User: The surface this minibinder covers is a patch of strands and flanking loops on RNA 2',3'-cyclic phosphodiesterase from Bacteroidota.

Target: MKRIFIAVKVEPDKSLLAMLSTFKQALRNDVIKWTDNANIHITLLFLGDTPEKRVKEIGSVLQQQCRGSGEFELVIRGSGVFKSPKDPRVIWAGIGPSEKMNKLHKILSQKLRETGTELEERSFNPHLTLGRVKKINDPAILKVLLDEFREKEIQRVRISEIILYESILRPEGPIYKSLGKYSLM

Starting binder: METKDEVIDLFYELAGNGQYSRLVKEMEQAYNAGQITEEDVLEFFSYQEDEEAYKTFKEFLNQ

The two are predicted to dock like this:
Amino acid sequence: MKRIFIAVKVEPDKSLLAMLSTFKQALRNDVIKWTDNANIHITLLFLGDTPEKRVKEIGSVLQQQCRGSGEFELVIRGSGVFKSPKDPRVIWAGIGPSEKMNKLHKILSQKLRETGTELEERSFNPHLTLGRVKKINDPAILKVLLDEFREKEIQRVRISEIILYESILRPEGPIYKSLGKYSLM
Amino acid sequence: METKDEVIDLFYELAGNGQYSRLVKEMEQAYNAGQITEEDVLEFFSYQEDEEAYKTFKEFLNQ
Repeated sequence: MKRIFIAVKVEPDKSLLAMLSTFKQALRNDVIKWTDNANIHITLLFLGDTPEKRVKEIGSVLQQQCRGSGEFELVIRGSGVFKSPKDPRVIWAGIGPSEKMNKLHKILSQKLRETGTELEERSFNPHLTLGRVKKINDPAILKVLLDEFREKEIQRVRISEIILYESILRPEGPIYKSLGKYSLM
Repeated sequence: METKDEVIDLFYELAGNGQYSRLVKEMEQAYNAGQITEEDVLEFFSYQEDEEAYKTFKEFLNQ
């Protein structure tokens, strides 16, 4: 069994790194597990514990559907939280609308369902996790940051491939191991 | 093993990403592993308006 997800990797530029630095400094008295720069990504589909034979089948679906679908640009924009600003758990950066990403998500979901993966089609609202809150002393500081970045464009990123990741648990945090990279060209 | 907080964070991320079938499966798995309680699930659904996902989890409990 491998715990897997389908994602795009984001290499943070100066603006995203500056945003992270601003958040880290402003929230320095809180306990937050910030995402390592090497782990920054946008999940298309989380698939969970998956038998290795099925992982190979999923890789074949990705190869078939990604090839020739075309590269596209994403805009990282805005910031928010799960659960709520008064009880934050996950701090994220938003993703601007992308027809190509939505189309890719839809066709991958459809093809994986047709070959046996249990998925349902609902609204796809991707995000980029910046950090996970363990303890927050004064959520008002976070609210100021969220308001500052609410509609701010942070980074434009060119997406040329989809990655099938394995999530491997460690005490220091997860390692994301690439099981395959699937070019959009 | 993921902590309780990591598992609950995943629930919110799956709901945000529209993966409610996967969400319920992850809840069932975490409950069986003793990582979360029924009260934790009730709290999660107090913030979600997905009655069908909650009903599916309750059916799992009553197997």

How do they meet?

Model: Binder helix 1 lies across target F46, F82, R89 and R132. Helix 2 reaches target R3, F46, E118 and E120, and helix 3 meets target K83. Every structure and binding effect discussed here is computed rather than measured. Each design is built from, and compared with, the best so far: the incumbent.

User: Is the N17F design worse at binding than the start?

Model: Yes, it is predicted to be far worse. Binder N17 hydrogen-bonds to the backbone of target L44, which a phenylalanine side chain cannot do. That may explain it, though no reliable complex emerges.

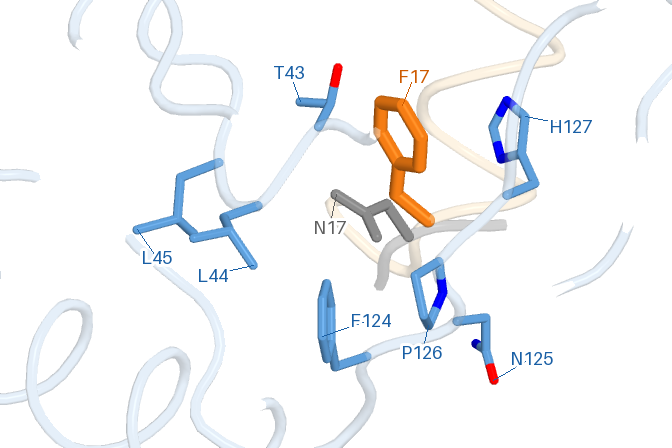
N17F near target L44 and F124, with the old side chain gray, the new orange and target residues blue. Here and below, any dashes link polar atoms that lie close in one sampled model; the description keeps to bonds found in a majority of the models.

User: Is binding gained or reduced with E2M, I8L and Q48N?

Model: Gained, by prediction, making this the incumbent. Binder M2 still touches target L169 but gives up a salt bridge to R3. Position 8 stays against target R89, position 48 remains off the interface, and binder G16 gains a backbone hydrogen bond with target N125. No single swap can take the credit.

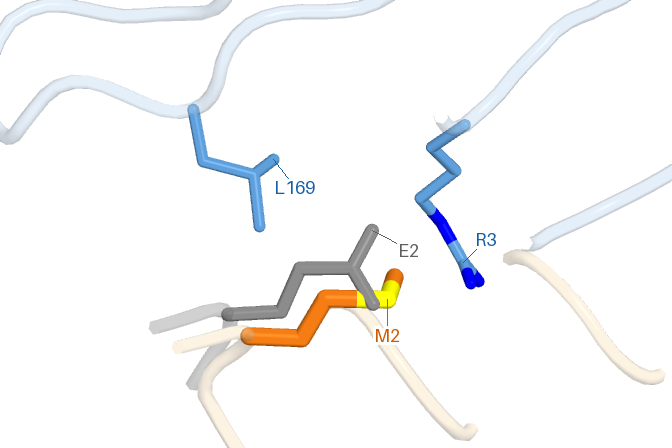
E2M beside target R3 and L169.

User: Should D9Q, E13L and G16R keep, gain or lose binding?

Model: They are expected to lose a great deal. Binder D9 pairs with target R89 and R132, and binder E13 with R132, so removing both acids plausibly hurts. The new arrangement is uncertain, and G16R may contribute.

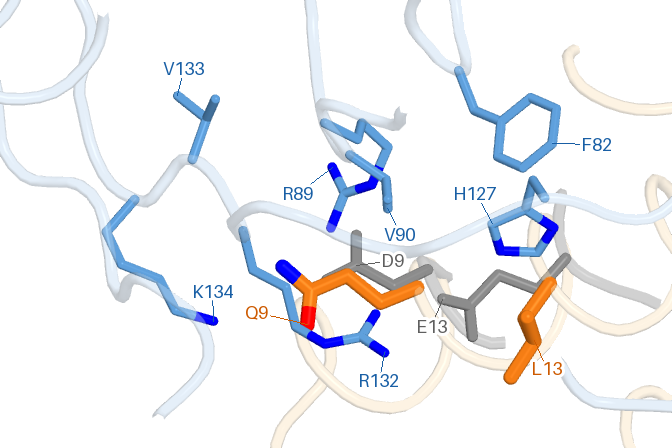
E13L and D9Q overlaid on the incumbent's pose, near target R89, H127 and R132.

User: What does S21I do to binding?

Model: It strengthens predicted binding and is carried forward. Serine's side-chain hydrogen bond to target E120 goes, but the backbone one stays, and isoleucine rests against both E118 and E120. Covering their carbon stretches apparently outweighs the lost bond.

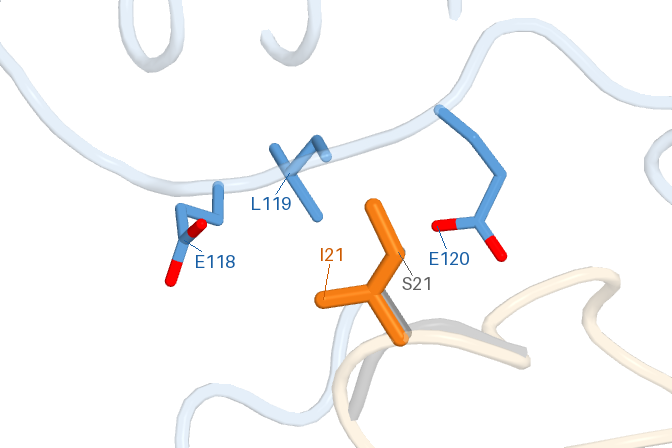
S21I beside target E118, L119 and E120.

User: Do E26Q, Q29M and D50N compromise binding?

Model: Yes, the modelled binding is weaker. Replacing the acids with amides removes salt bridges to target R3 and R122, a likely cause. Position 29 only grazes target D49 either way.

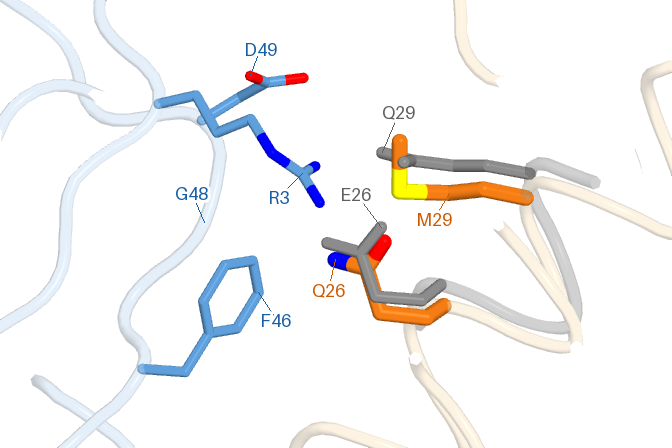
E26Q and Q29M near target R3, F46 and D49.

User: Is the design with M1V and E26Y worse than the incumbent?

Model: Yes, its predicted binding is far worse. Binder Y26 still lies against target F46 but cannot form the salt bridge to R3. Binder E13 also loses its hydrogen bond to target T129, while position 1 gives up only a faint contact.

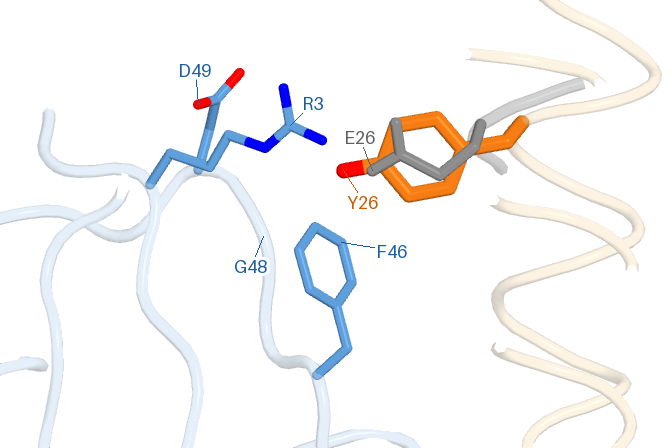
E26Y near target R3 and F46.

User: Is binding gained or reduced with E13M, L14I and E43S?

Model: Greatly reduced, as computed. Binder M13 touches target H127 and R132 but lacks glutamate's bonds to T129 and R132. Binder S43 loses the salt bridge to target K83, while position 14 stays on target F46. The missing polar contacts seem the likeliest cause.

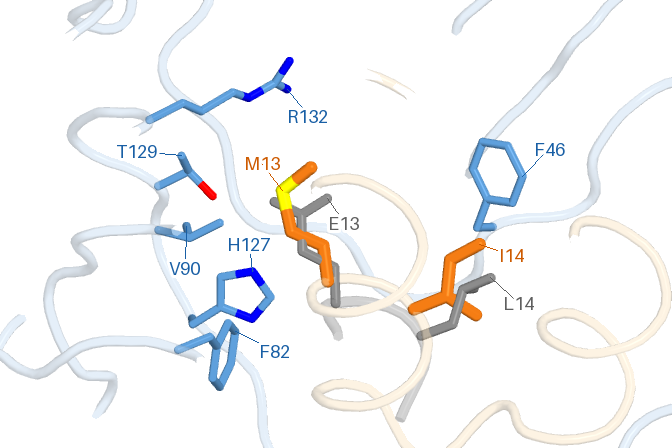
E13M and L14I near target F46, T129 and R132.

User: Would L10N, E13Y and I21L keep, gain or lose binding?

Model: A large loss is expected. No dependable structure results, but the swaps remove binder E13's charge and make position 10, formerly against target F46, polar. Either could matter, as could the altered shape at 21.

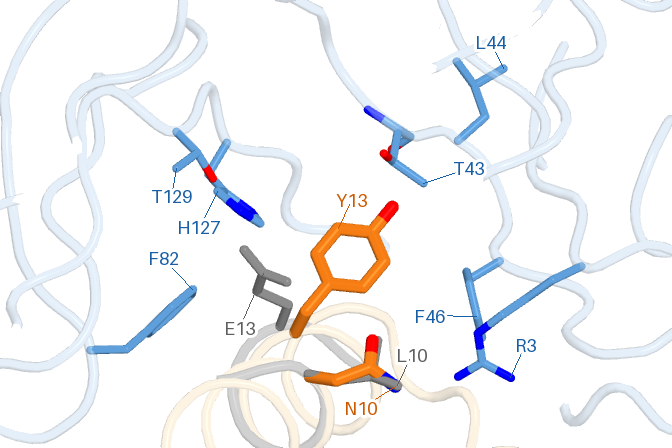
E13Y and L10N overlaid on the incumbent's pose, near target F46, F82 and T129.

User: What does R22Q do to binding?

Model: Nothing notable; predicted binding holds steady, and the incumbent stays. Glutamine remains against target F46 without arginine's hydrogen bond to the target's L47 backbone, suggesting that bond is dispensable.

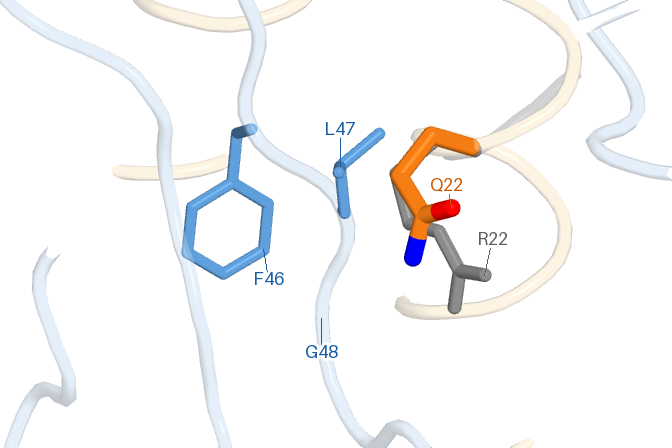
R22Q beside target F46 and L47.

User: Do Q19Y and R22W compromise binding?

Model: Yes, severely, in the prediction. Binder Q19 and R22 hydrogen-bond to the target backbone at F46 and L47. Large rings may fit poorly along this strand, but the design cannot be placed reliably enough to tell.

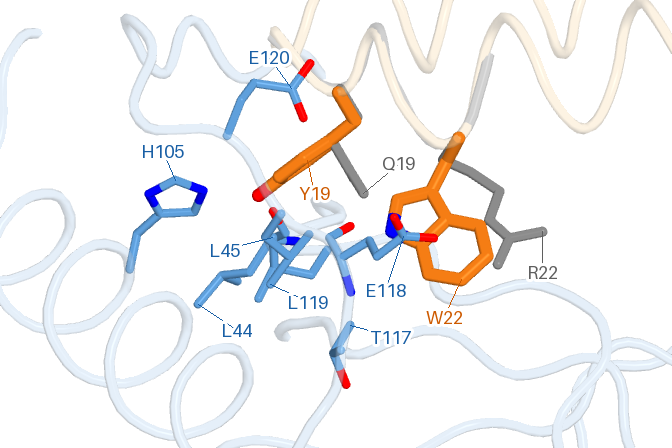
Q19Y and R22W overlaid on the incumbent's pose, near target L45 and E118.

User: Is the design with D9V and E13S worse at binding?

Model: Yes, it is computed to be much worse. Its position on the target is unresolved, but neither small, neutral side chain can pair with target R89 or R132, again implicating the lost acids.

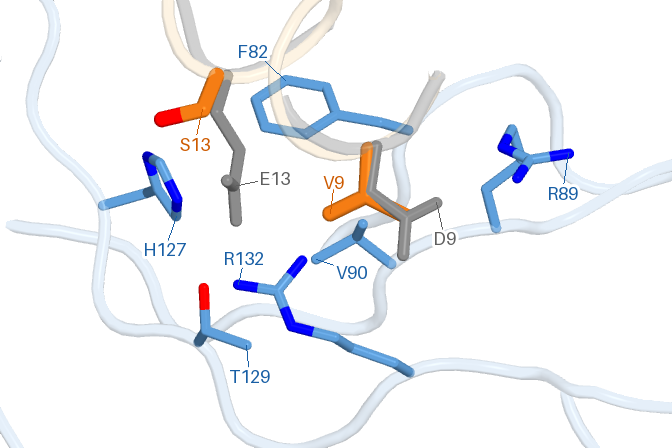
E13S and D9V overlaid on the incumbent's pose, near target R89, T129 and R132.

User: Is binding gained or reduced with E43A?

Model: Predicted binding is reduced. Binder E43 forms a salt bridge with target K83, which alanine cannot reach. That attraction seems to outweigh repulsion from nearby target D87.

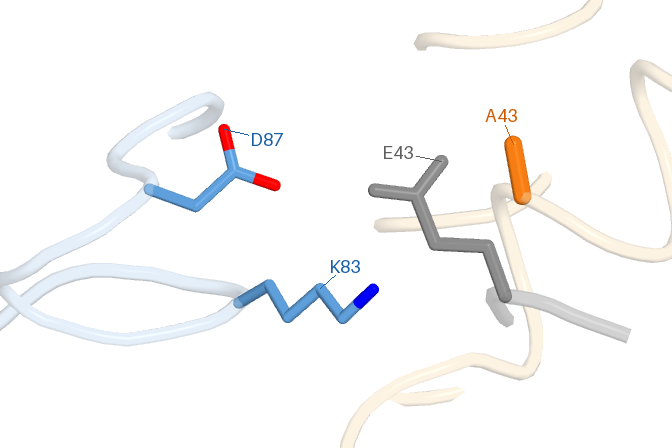
E43A near target K83 and D87.

User: Should N17R with R22Q keep, gain or lose binding?

Model: It is expected to gain, and becomes the incumbent. Binder R17 drops the hydrogen bond to target L44 but keeps one to the T43 backbone, settles against T43, and bonds backbone to backbone with N125. Since R22Q alone changes little, N17R probably drives the gain, perhaps by combining reach with hydrogen bonding.

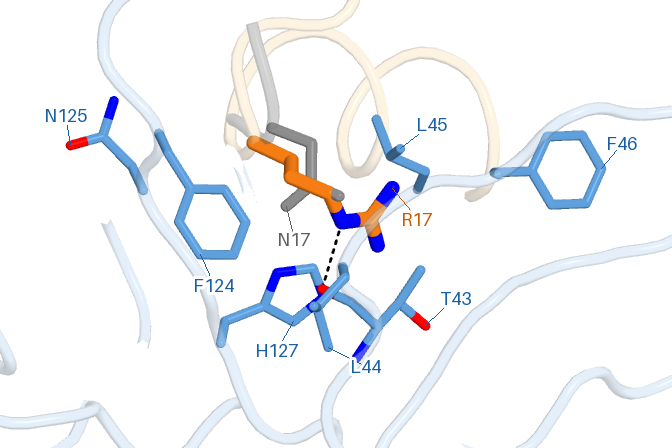
N17R near target T43, F124 and N125.

User: What do F11L, L23A and E49P do to binding?

Model: They strengthen modelled binding and are kept. None of these positions steadily touches the target, before or after, so direct contacts do not explain it. Helix 3 gains contact with target K83 and S84, possibly through a shift within the binder.

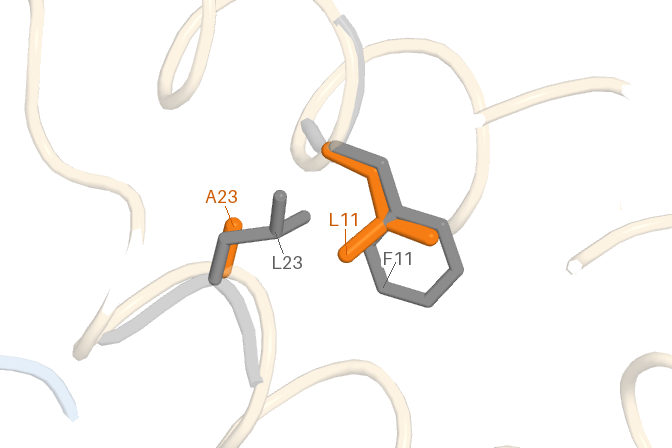
F11L and L23A, with no target residue close enough to draw.

User: Do D9M and I21M compromise binding?

Model: Yes, predicted binding falls sharply. Binder M9 trades salt bridges to target R89 and R132 for packing, and neighbouring helix 1 residues lose contacts with R89. Binder M21 also lets go of target E118 and L119, so both swaps may contribute.

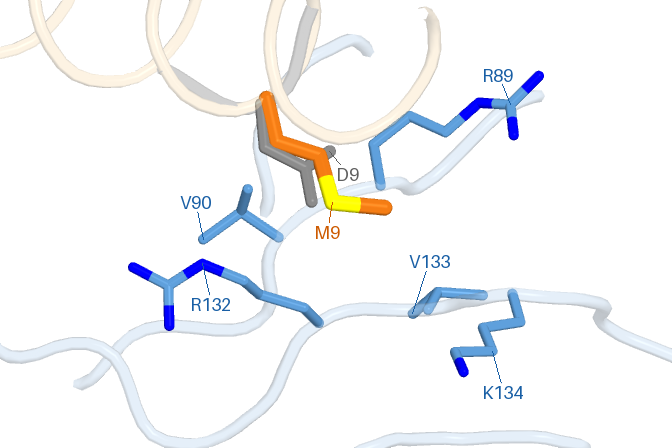
D9M near target R89, V90 and R132.

User: Is the design with K25L and E26D worse than the incumbent?

Model: Yes, far worse by prediction. Leucine cannot keep binder K25's salt bridge to target E118, and the shorter aspartate may miss target R3. Without a trustworthy complex, both explanations remain inferences.

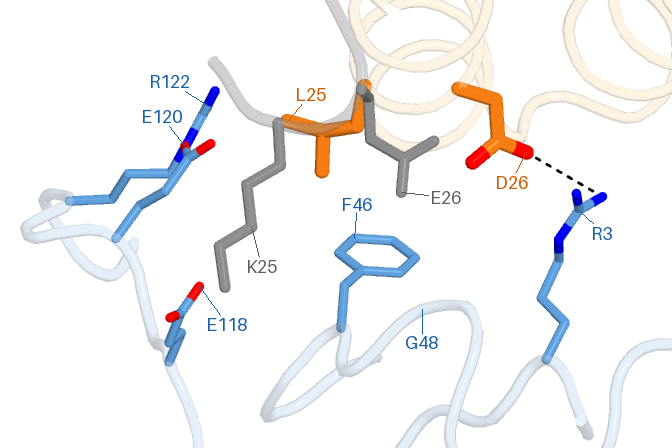
E26D and K25L near target R3, F46 and E118.

User: Which design is best overall?

Model: The one carrying E2M, I8L, F11L, N17R, S21I, R22Q, L23A, Q48N and E49P. It is predicted to bind far better than the start, with a confidently modelled interface.

Its sequence: MMTKDEVLDLLYELAGRGQYIQAVKEMEQAYNAGQITEEDVLEFFSYNPDEEAYKTFKEFLNQ

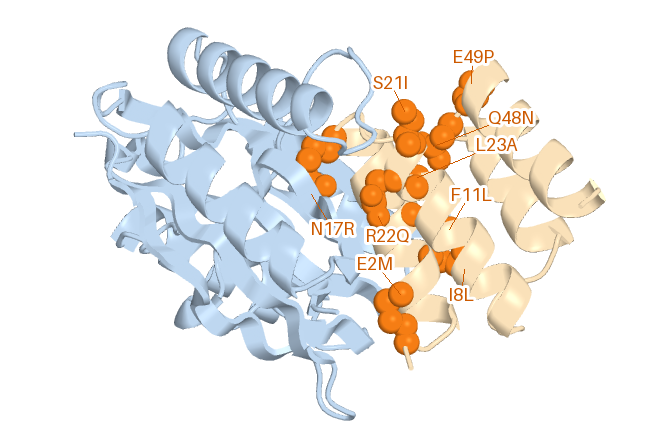
The final complex, target pale blue and binder pale orange, with side chains that differ from the start as orange spheres.

User: What does this target want from a binder?

Model: The predictions favor acids facing its basic residues: binder D9 and E13 at the target's R89 and R132 patch, binder E26 at target R3, and binder E43 at target K83. Every design replacing one fares worse, though only E43 is tested alone.

They also favor isoleucine at binder position 21 against the target's E118 to E120 loop, and a long hydrogen-bond donor such as arginine at 17. The best design retains binder L10 and L14 on target F46, binder Q19 along the target backbone, and binder K25 opposite target E118. Position 22 accepts arginine or glutamine.

They argue against trading those acids for neutral side chains, placing phenylalanine at 17, or putting aromatic rings at 19 and 22 together.